The target is a thioesterase from Burkholderia: MPAKRTAISMMFGKHGLVGCGRRSADEFHPEVLSTSALVGVVEEACVRAMRADIRGDQCSIGNVMHFRHLAPTPSQAEVFATATFRMFDGELYWFDVVVADAAGPVASGSHARSIVERSAIGFKTG

The starting nanobody, numbered sequentially along its chain: QVQLVESGGGLVQAGGSLRLSCAASGSISRILYMGWYRQAPGKQRELVAAIIGEDIILYGDFVKGRFTISRGNAKNTVYLQMNSLSVEDTAVYYCAAIALTDSGSINDYWGQGTQVTVSS

The two are predicted to dock like this:
């Protein structure tokens, strides 16, 4: 069984920055974390929660992400993410996820992952 | 309908203490995050203290051991014990939470805020 609760903190460098879609905004890069960077943090928390259930010939893969990005976070600010194990539905391990920073709640949602054999990913052999 | 209600704010002299409380009510299956933030006029909102899940506690850097967050005996209640208060602690203090509702939604919630004023 996954750990009931797994928490991590992370500080992003400039790689997590948002790209704005307008030309003038493309020349000015706001120093805030992207939604994808935050999704990565919660995925990492869930991966850690499942670590004890995964053998060396296995890995987990993400299947569902329901994610609300509630507030911007400066790129150099520390974020804190928690994955709380909800249930195993017979196929997927479900987690409730939250992210917060120094200014308040940043994101929340749910994430589901499955355990697969490493040989089933990446190769199909005849 | 999840609601957060703060209490315990007020006027206190420098060096004094206050205890804030926040109770979450409504159709709540689980509190995932609950804590305190503050905002002074013209300043950005900043973390004071938070409890994540059951036992993980964060404090803002400025707290330096002066404040303590704790759970209450009452369901879905947190307290903030604030000691050694100084004028720089003057702000509106907001309770914030992330909660899983009985309907399966996960959302953030904020209280209305309670004013803390520290006089010299």
């Amino acid at each position: 069984m996954p750990a009931k609760r797994t928490a991590i903190s992370m500080m992003f460098g400039k790689h997590g920055l948002v790209g704005c879609g307008r030309r003038s905004a493309d020349e000015f890069h706001p120093e805030v974390l992207s939604t994808s960077a935050l999704v990565g943090v919660v995925e990492e928390a869930c991966v850690r929660a499942m670590r004890a259930d995964i053998r060396g010939d296995q890995c987990s893969i993400g299947n569902v992400m329901h994610f609300r990005h509630l507030a911007p976070t400066p790129s150099q600010a520390e974020v804190f993410a928690t994955a709380t194990f909800r249930m195993f539905d017979g196929e997927l391990y479900w987690f409730d996820v939250v992210v917060a920073d120094a200014a308040g709640p940043v994101a929340s949602g749910s994430h589901a992952r499955s355990i697969v054999e490493r040989s089933a990913i990446g190769f199909k052999t005849g | 309908q999840v609601q957060l209600v703060e209490s315990g704010g007020g006027l206190v002299q420098a060096g004094g203490s206050l205890r804030l409380s926040c109770a979450a009510s409504g159709s709540i299956s689980r509190i995932l995050y609950m804590g305190w933030y503050r905002q002074a006029p013209g300043k950005q909102r900043e973390l004071v203290a938070a409890i994540i899940g059951e036992d993980i506690i964060l404090y803002g850097d400025f707290v330096k051991g002066r404040f303590t967050i704790s759970r209450g005996n009452a369901k879905n209640t947190v307290y903030l014990q604030m000691n050694s208060l100084s004028v720089e602690d003057t702000a509106v203090y907001y309770c914030a939470a992330i909660a899983l509702t009985d309907s399966g939604s996960i959302n953030d919630y904020w209280g209305q805020g309670t004013q803390v004023t520290v006089s010299s």

All structures and binding effects here come from computation, not measurement.

The first variant swaps L32I in the binder's CDR1, D55G and L58K in CDR2, and D108K in CDR3. The starting design has no reliable placement on the target, so the old residues' contacts are unknown. Are these swaps deleterious to binding?

Prediction: Yes, deleterious. The variant cannot be placed either, so no contacts explain the decline. The starting design remains the parent sequence, the one on which the next swaps are made.

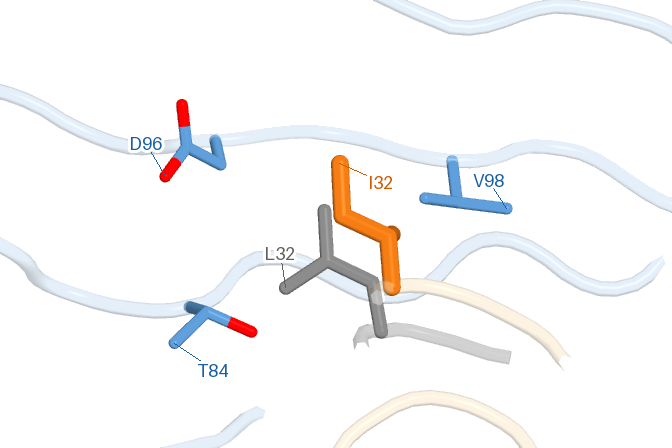
L32I, with the old side chain in gray, the new one in orange, and target Thr84, Asp96 and Val98 in blue. The close-ups each come from a single predicted structure, whose polar contacts are dashed; the text counts only contacts that most of the models share.

If you tried I52V and L58Y in CDR2 with S103D in CDR3, again with no known contacts to go on, what would you anticipate?

Prediction: A large improvement. The binder settles against the target's strands. Its Val52 rests on target Thr82 and Val98, its Tyr58 meets target Phe80 and hydrogen-bonds to Thr82, and its Asp103 finds no lasting partner. Tyrosine plausibly helps by offering both a ring and a hydroxyl, though the swaps are not tested separately here. This becomes the parent sequence.

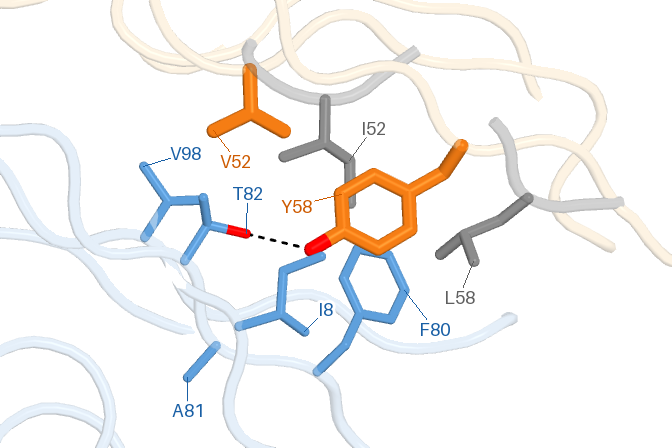
L58Y and I52V beside target Phe80, Thr82 and Val98.

Next come S29F, Y58L and D108R. Binder Ser29 has no steady contact, Tyr58 engages target Phe80 and Thr82, and binder Asp108 lies against target Leu70 and Pro105. True or false: this variant would outperform the parent sequence?

Prediction: False, it would fall far short. No dependable complex forms in the model. Leucine cannot make tyrosine's hydrogen bond, which may contribute, as may the bulkier side chains at the other two sites.

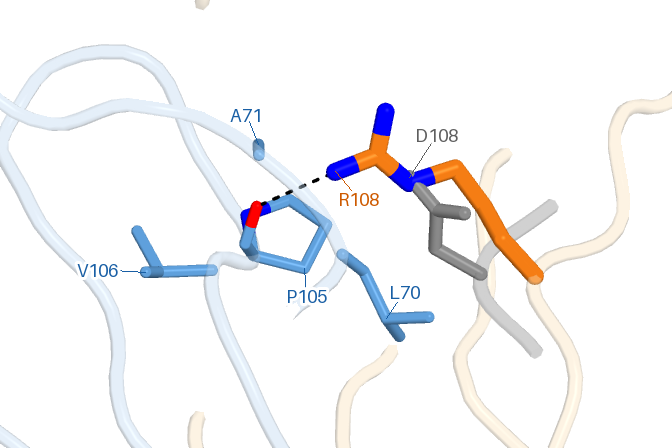
D108R near target Leu70 and Pro105.

V52I, Y58L and D103S restore three starting residues, and D108Y joins them. The outgoing Val52 and Tyr58 cover target Phe80, Thr82 and Val98, binder Asp108 touches target Leu70 and Pro105, and binder Asp103 is free. Is this variant a weaker or stronger partner?

Prediction: Weaker, it appears. The binder shifts. Its Ile52 also reaches target Ala100, but Leu58 keeps only target Phe80, and Tyr108 only target Pro105. The hydrogen bond to Thr82 disappears, as does one from binder Tyr37 to the backbone of target Asp101. These losses may outweigh the new packing.

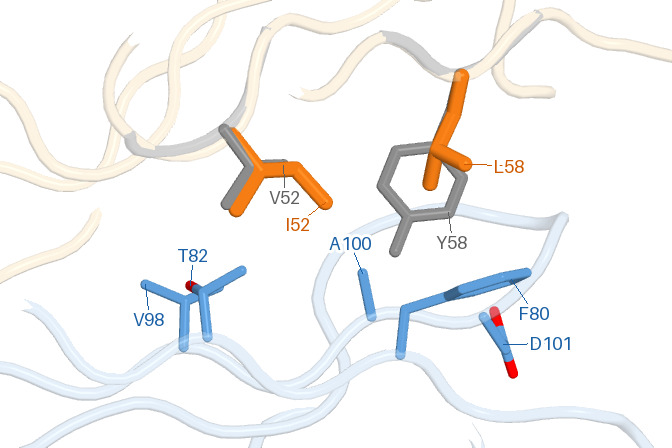
Y58L and V52I near target Phe80, Thr82 and Val98, with the old binder laid onto the new pose.

Binder Ser105, in CDR3, makes no lasting contact with the target. What is the impact of S105Y on binding strength?

Prediction: Binding strength increases. Tyr105 just grazes target Arg68, while binder Glu54 gains packing against target Arg5 and binder Ile56 leaves target Thr82. An aromatic ring can pair favorably with arginine, but so light a touch is a tentative explanation. The parent sequence now carries S105Y.

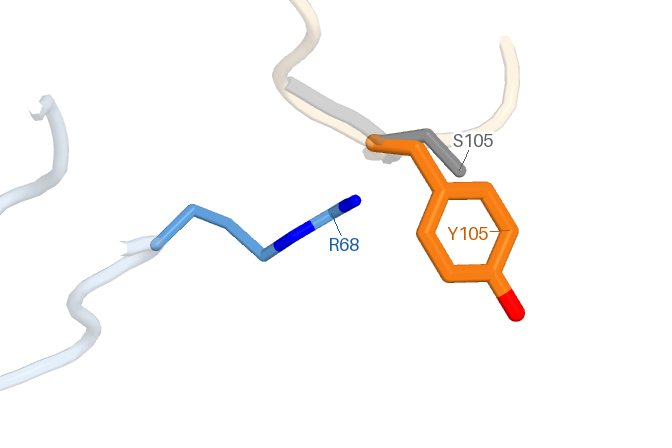
S105Y next to target Arg68.

In CDR2, binder Asp55 forms a salt bridge with target Arg5. Is D55G deleterious to binding?

Prediction: Yes, severely. The binder no longer has a well-defined position on the target. Glycine removes the negative charge and loosens the backbone, and either could unsettle this loop.

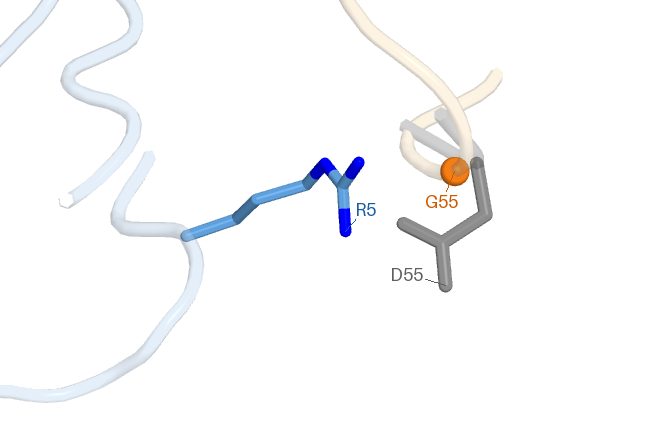
D55G next to target Arg5.

Binder Gly53, in the same loop, has no steady partner on the target. If you tried G53N, what outcome would you expect?

Prediction: A decline. Asn53 packs against target Arg5 and Thr84 and hydrogen-bonds to both, reaching Arg5 through a backbone bond, yet neighboring binder Glu54 loses its packing on Arg5. The added contacts do not explain the result. Perhaps the loop needs a shape that glycine adopts more easily.

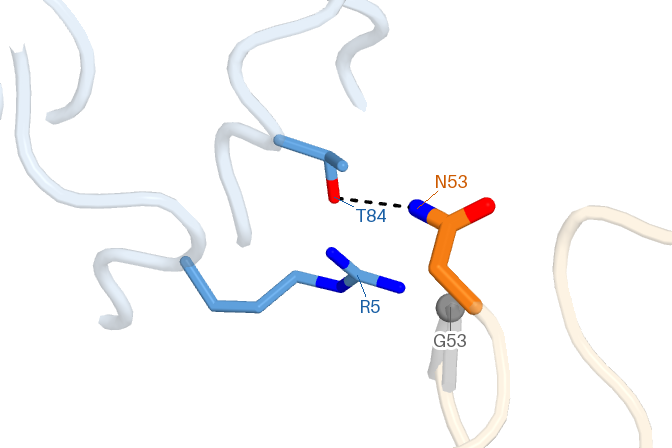
G53N with target Arg5 and Thr84.

Y58I replaces the binder tyrosine that leans on target Phe80 and hydrogen-bonds to Thr82. Is this variant predicted to bind more strongly?

Prediction: No, it appears to bind much more weakly. Ile58 still meets Phe80, but the hydrogen bond is gone, along with one from binder Arg45 to the backbone of target Ala103. Packing around target Val98 also rearranges. This lone swap suggests that a greasy side chain is not enough here, and that tyrosine's ring, hydroxyl or both matter.

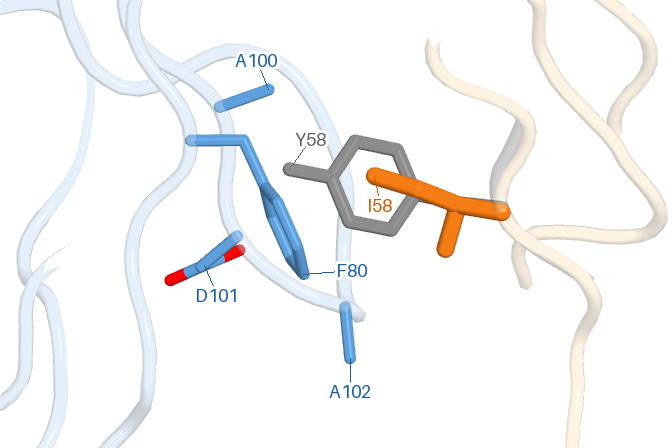
Y58I near target Phe80, Ala100 and Ala102, with the old binder laid onto the new pose.

Binder Arg30, in CDR1, forms a salt bridge with target Asp96 while lying against the like-charged target Arg86. True or false: R30N would outperform the parent sequence?

Prediction: False, it would underperform. Asn30 only brushes Asp96, and binder Ile106 loses touch with target Gly109. The salt bridge and packing seem to be worth more than relief from the nearby positive charge.

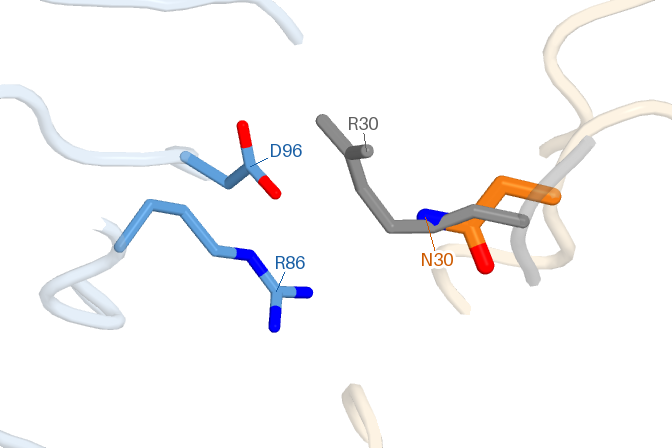
R30N with target Arg86 and Asp96.

R30N now comes with A96V, I98L and Y105F in CDR3. Besides Arg30 and its salt bridge, this replaces Ala96 against target Pro105, Ile98 against target Leu70, Pro105 and Ser108, and Tyr105 at the edge of target Arg68. Is the variant a weaker or stronger partner?

Prediction: Much weaker, it appears. No reliable bound arrangement emerges. R30N is already unfavorable alone, and the further drop may reflect a poor fit of the reshaped side chains around Pro105.

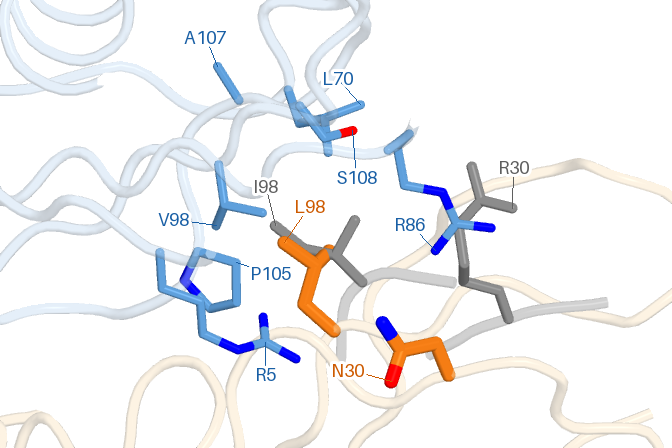
I98L and R30N with target Leu70, Arg86, Pro105 and Ser108.

Binder Tyr33 lies across target Val98, Ala100 and Pro105, binder Val52 touches target Thr82 and Val98, and binder Asp55 pairs with target Arg5. How do Y33M, V52L and D55Q together affect binding strength?

Prediction: It decreases sharply. The binder's placement becomes uncertain. Losing a broad ring, enlarging a small packing residue and removing a charge could each hurt, and their effects cannot be separated.

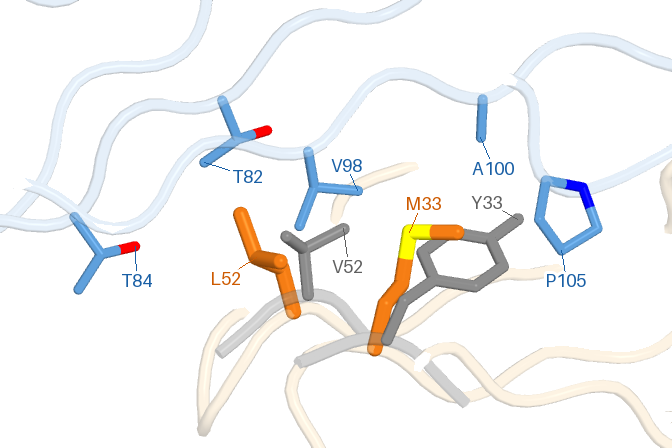
Y33M and V52L near target Thr82, Val98 and Pro105, with the variant laid onto the earlier design's pose.

V52I, Y58L and D108Y return, this time with binder Asp103 and Tyr105 in place. The old Val52 and Tyr58 cover target Phe80, Thr82 and Val98, and the old Asp108 meets target Leu70 and Pro105. Is this combination deleterious?

Prediction: Yes, strongly. The binder shifts, with Ile52 touching only target Thr82, Leu58 only target Phe80, and Tyr108 only target Pro105. The hydrogen bonds to target Thr82 and Asp101 vanish again. This fits a preference for tyrosine at binder position 58, though the other swaps may share the cost.

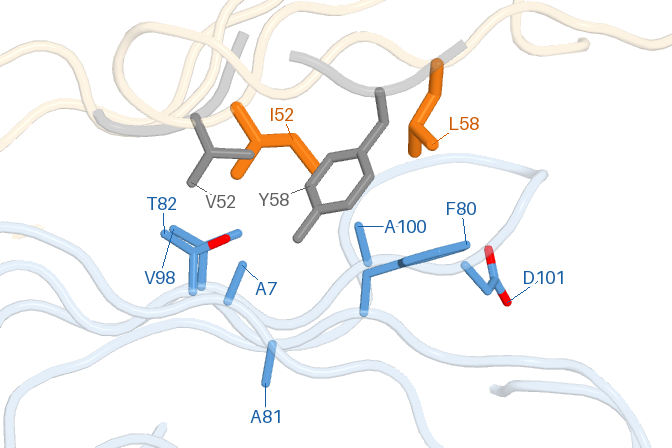
Y58L and V52I beside target Phe80, Thr82 and Val98.

Consider Y33I, I56F, Y105R and I106V. Binder Tyr33 covers target Val98, Ala100 and Pro105, and binder Ile56 touches target Arg5 and Ala7. Binder Tyr105 skims target Arg68, while Ile106 makes a backbone hydrogen bond to that arginine and meets target Gly109. What would you anticipate for binding?

Prediction: A steep decline. The model finds no convincing complex. Possible causes include losing Tyr33's flat surface and setting a positive charge beside Arg68.

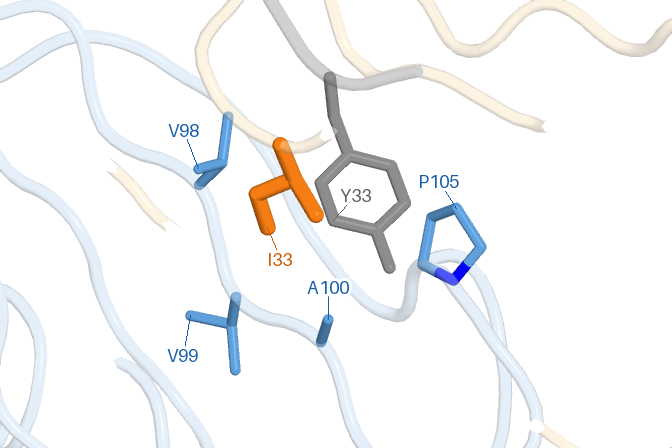
Y33I with target Val98, Ala100 and Pro105.

Binder Glu54 and Asp55 both form salt bridges with target Arg5, binder Ile56 rests on target Arg5 and Ala7, and binder Asn107 hydrogen-bonds to target Arg68. Is a variant with E54M, D55S, I56F and N107S predicted to bind more strongly?

Prediction: No, far more weakly. It has no trustworthy position on the target. Removing both acids that face Arg5 is a likely contributor, consistent with D55G.

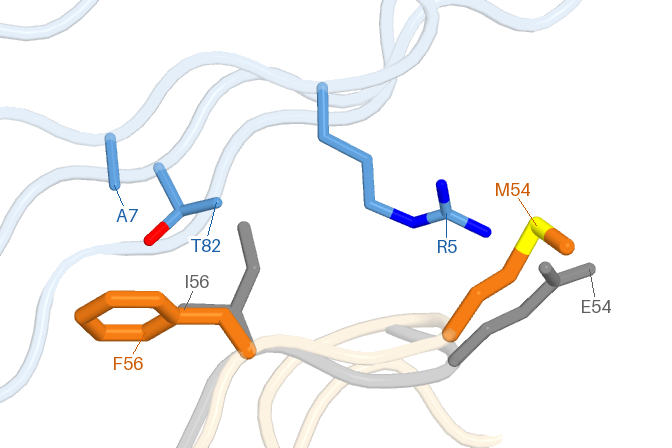
I56F and E54M near target Arg5, Ala7 and Thr82, with the variant laid onto the earlier design's pose.

E54Q changes only the binder glutamate that packs against target Arg5 and pairs with its charge. True or false: this variant would outperform the parent sequence?

Prediction: False, it would underperform by a wide margin. The modelled complex loses its definition. Glutamine is nearly the same size as glutamate but neutral, which points to the charge as what matters in this parent sequence.

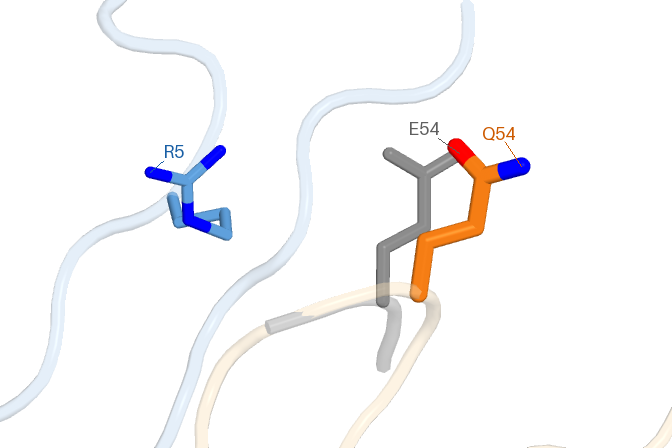
E54Q next to target Arg5.

I56D, A96G and Y105L alter binder Ile56 against target Arg5 and Ala7, Ala96 against target Pro105, and Tyr105 lightly touching target Arg68. Is this variant a weaker or stronger partner?

Prediction: Far weaker, it appears. No clear binding position survives. Although aspartate could in principle pair with Arg5, all three swaps reduce the surface available for packing, which may be the problem.

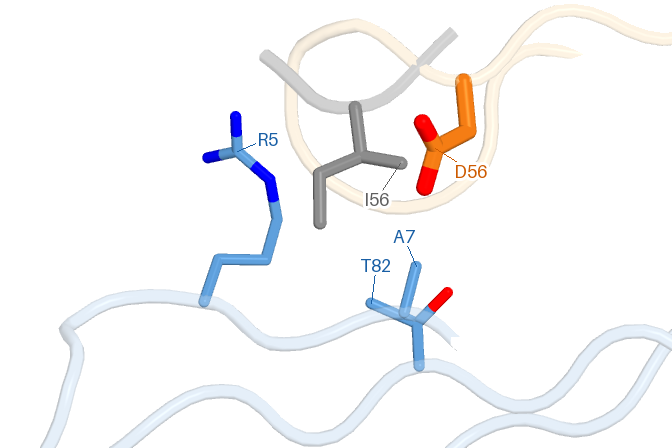
I56D with target Arg5, Ala7 and Thr82.

Now take R30K, Y33G, I56L and D108N. Binder Arg30 contacts target Arg86 and Asp96, and Tyr33 spans target Val98, Ala100 and Pro105. Binder Ile56 meets target Arg5 and Ala7, and Asp108 meets target Leu70 and Pro105. What happens to binding strength?

Prediction: It falls greatly. The binder cannot be placed with confidence. Three swaps are fairly conservative, so deleting Tyr33's side chain is the natural suspect, although no variant tests that alone.

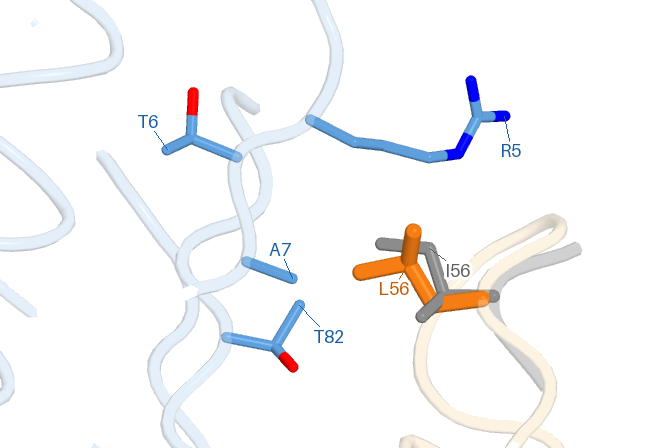
I56L near target Arg5, Ala7 and Thr82, with the variant laid onto the earlier design's pose.

Binder Met34 and Asp102 have no steady target contacts, Asn107 hydrogen-bonds to target Arg68, and binder Asp108 lies against target Leu70 and Pro105. Is the combination M34F, D102G, N107S and D108A deleterious to binding?

Prediction: No, it is advantageous. Phe34 and Gly102 make no lasting contacts, Ser107 lightly touches target Arg68 and Leu70, and Ala108 sits on target Pro105. Binder Leu32 gains target Val98 and binder Ile56 regains target Thr82, while binder Glu54 loses its packing and salt bridge with Arg5. Alanine may suit the nonpolar proline better than aspartate does, but the credit belongs to the four swaps together, and all are kept.

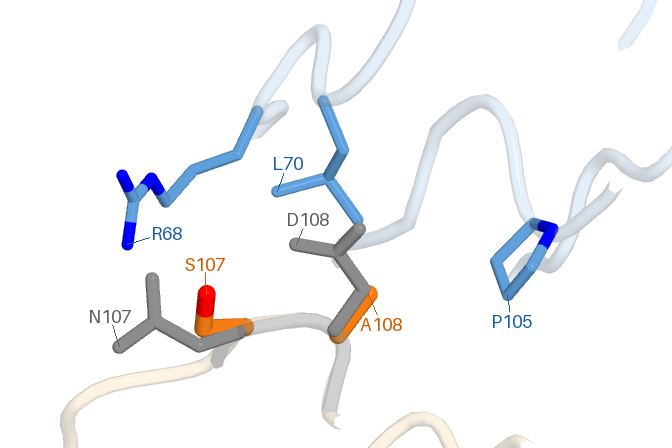
D108A and N107S with target Arg68, Leu70 and Pro105.

This last variant is the best design overall, predicted to bind far better than the start, with moderate confidence in its interface: QVQLVESGGGLVQAGGSLRLSCAASGSISRILYFGWYRQAPGKQRELVAAIVGEDIIYYGDFVKGRFTISRGNAKNTVYLQMNSLSVEDTAVYYCAAIALTGDGYISAYWGQGTQVTVSS

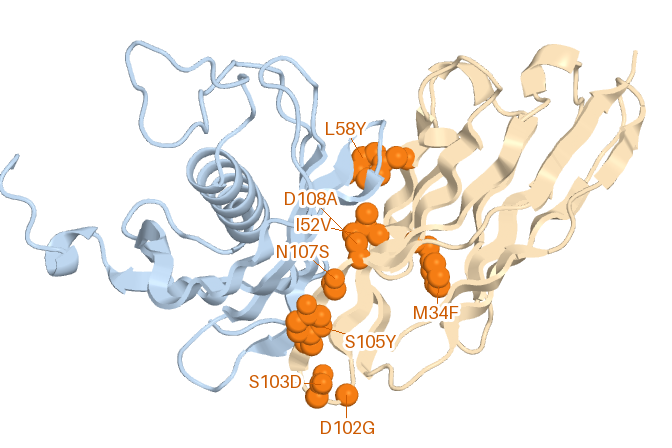
The final complex, with the target in pale blue, the binder in pale orange, and side chains that differ from the start as orange spheres.

The predictions favor a binder that covers the target's strands with aromatic and compact nonpolar side chains. The clearest case is binder Tyr58, which rests on target Phe80 and, in the final design, hydrogen-bonds to target Ser9 and Thr82. Binder Leu32, Tyr33, Val52 and Ile56 cover the patch around target Thr82 and Val98, while binder Ala96, Ile98, Ala108 and Trp110 surround target Pro105. Those positions are changed only in groups, if at all, so their individual needs are less certain. The binder's framework contributes too, with Tyr37, Arg45 and Leu47 hydrogen-bonding to the target backbone from Asp101 to Ala103.

Around this core, the predictions favor binder Arg30 facing target Asp96, Tyr105 beside target Arg68, and glycine at binder position 53. They also favor keeping binder Glu54 and Asp55, since replacing either alone is costly, although their salt bridges to target Arg5 are absent from the final interface. They argue against an aliphatic residue at binder position 58, against neutralizing those charged residues and, more tentatively, against giving up Tyr33's ring.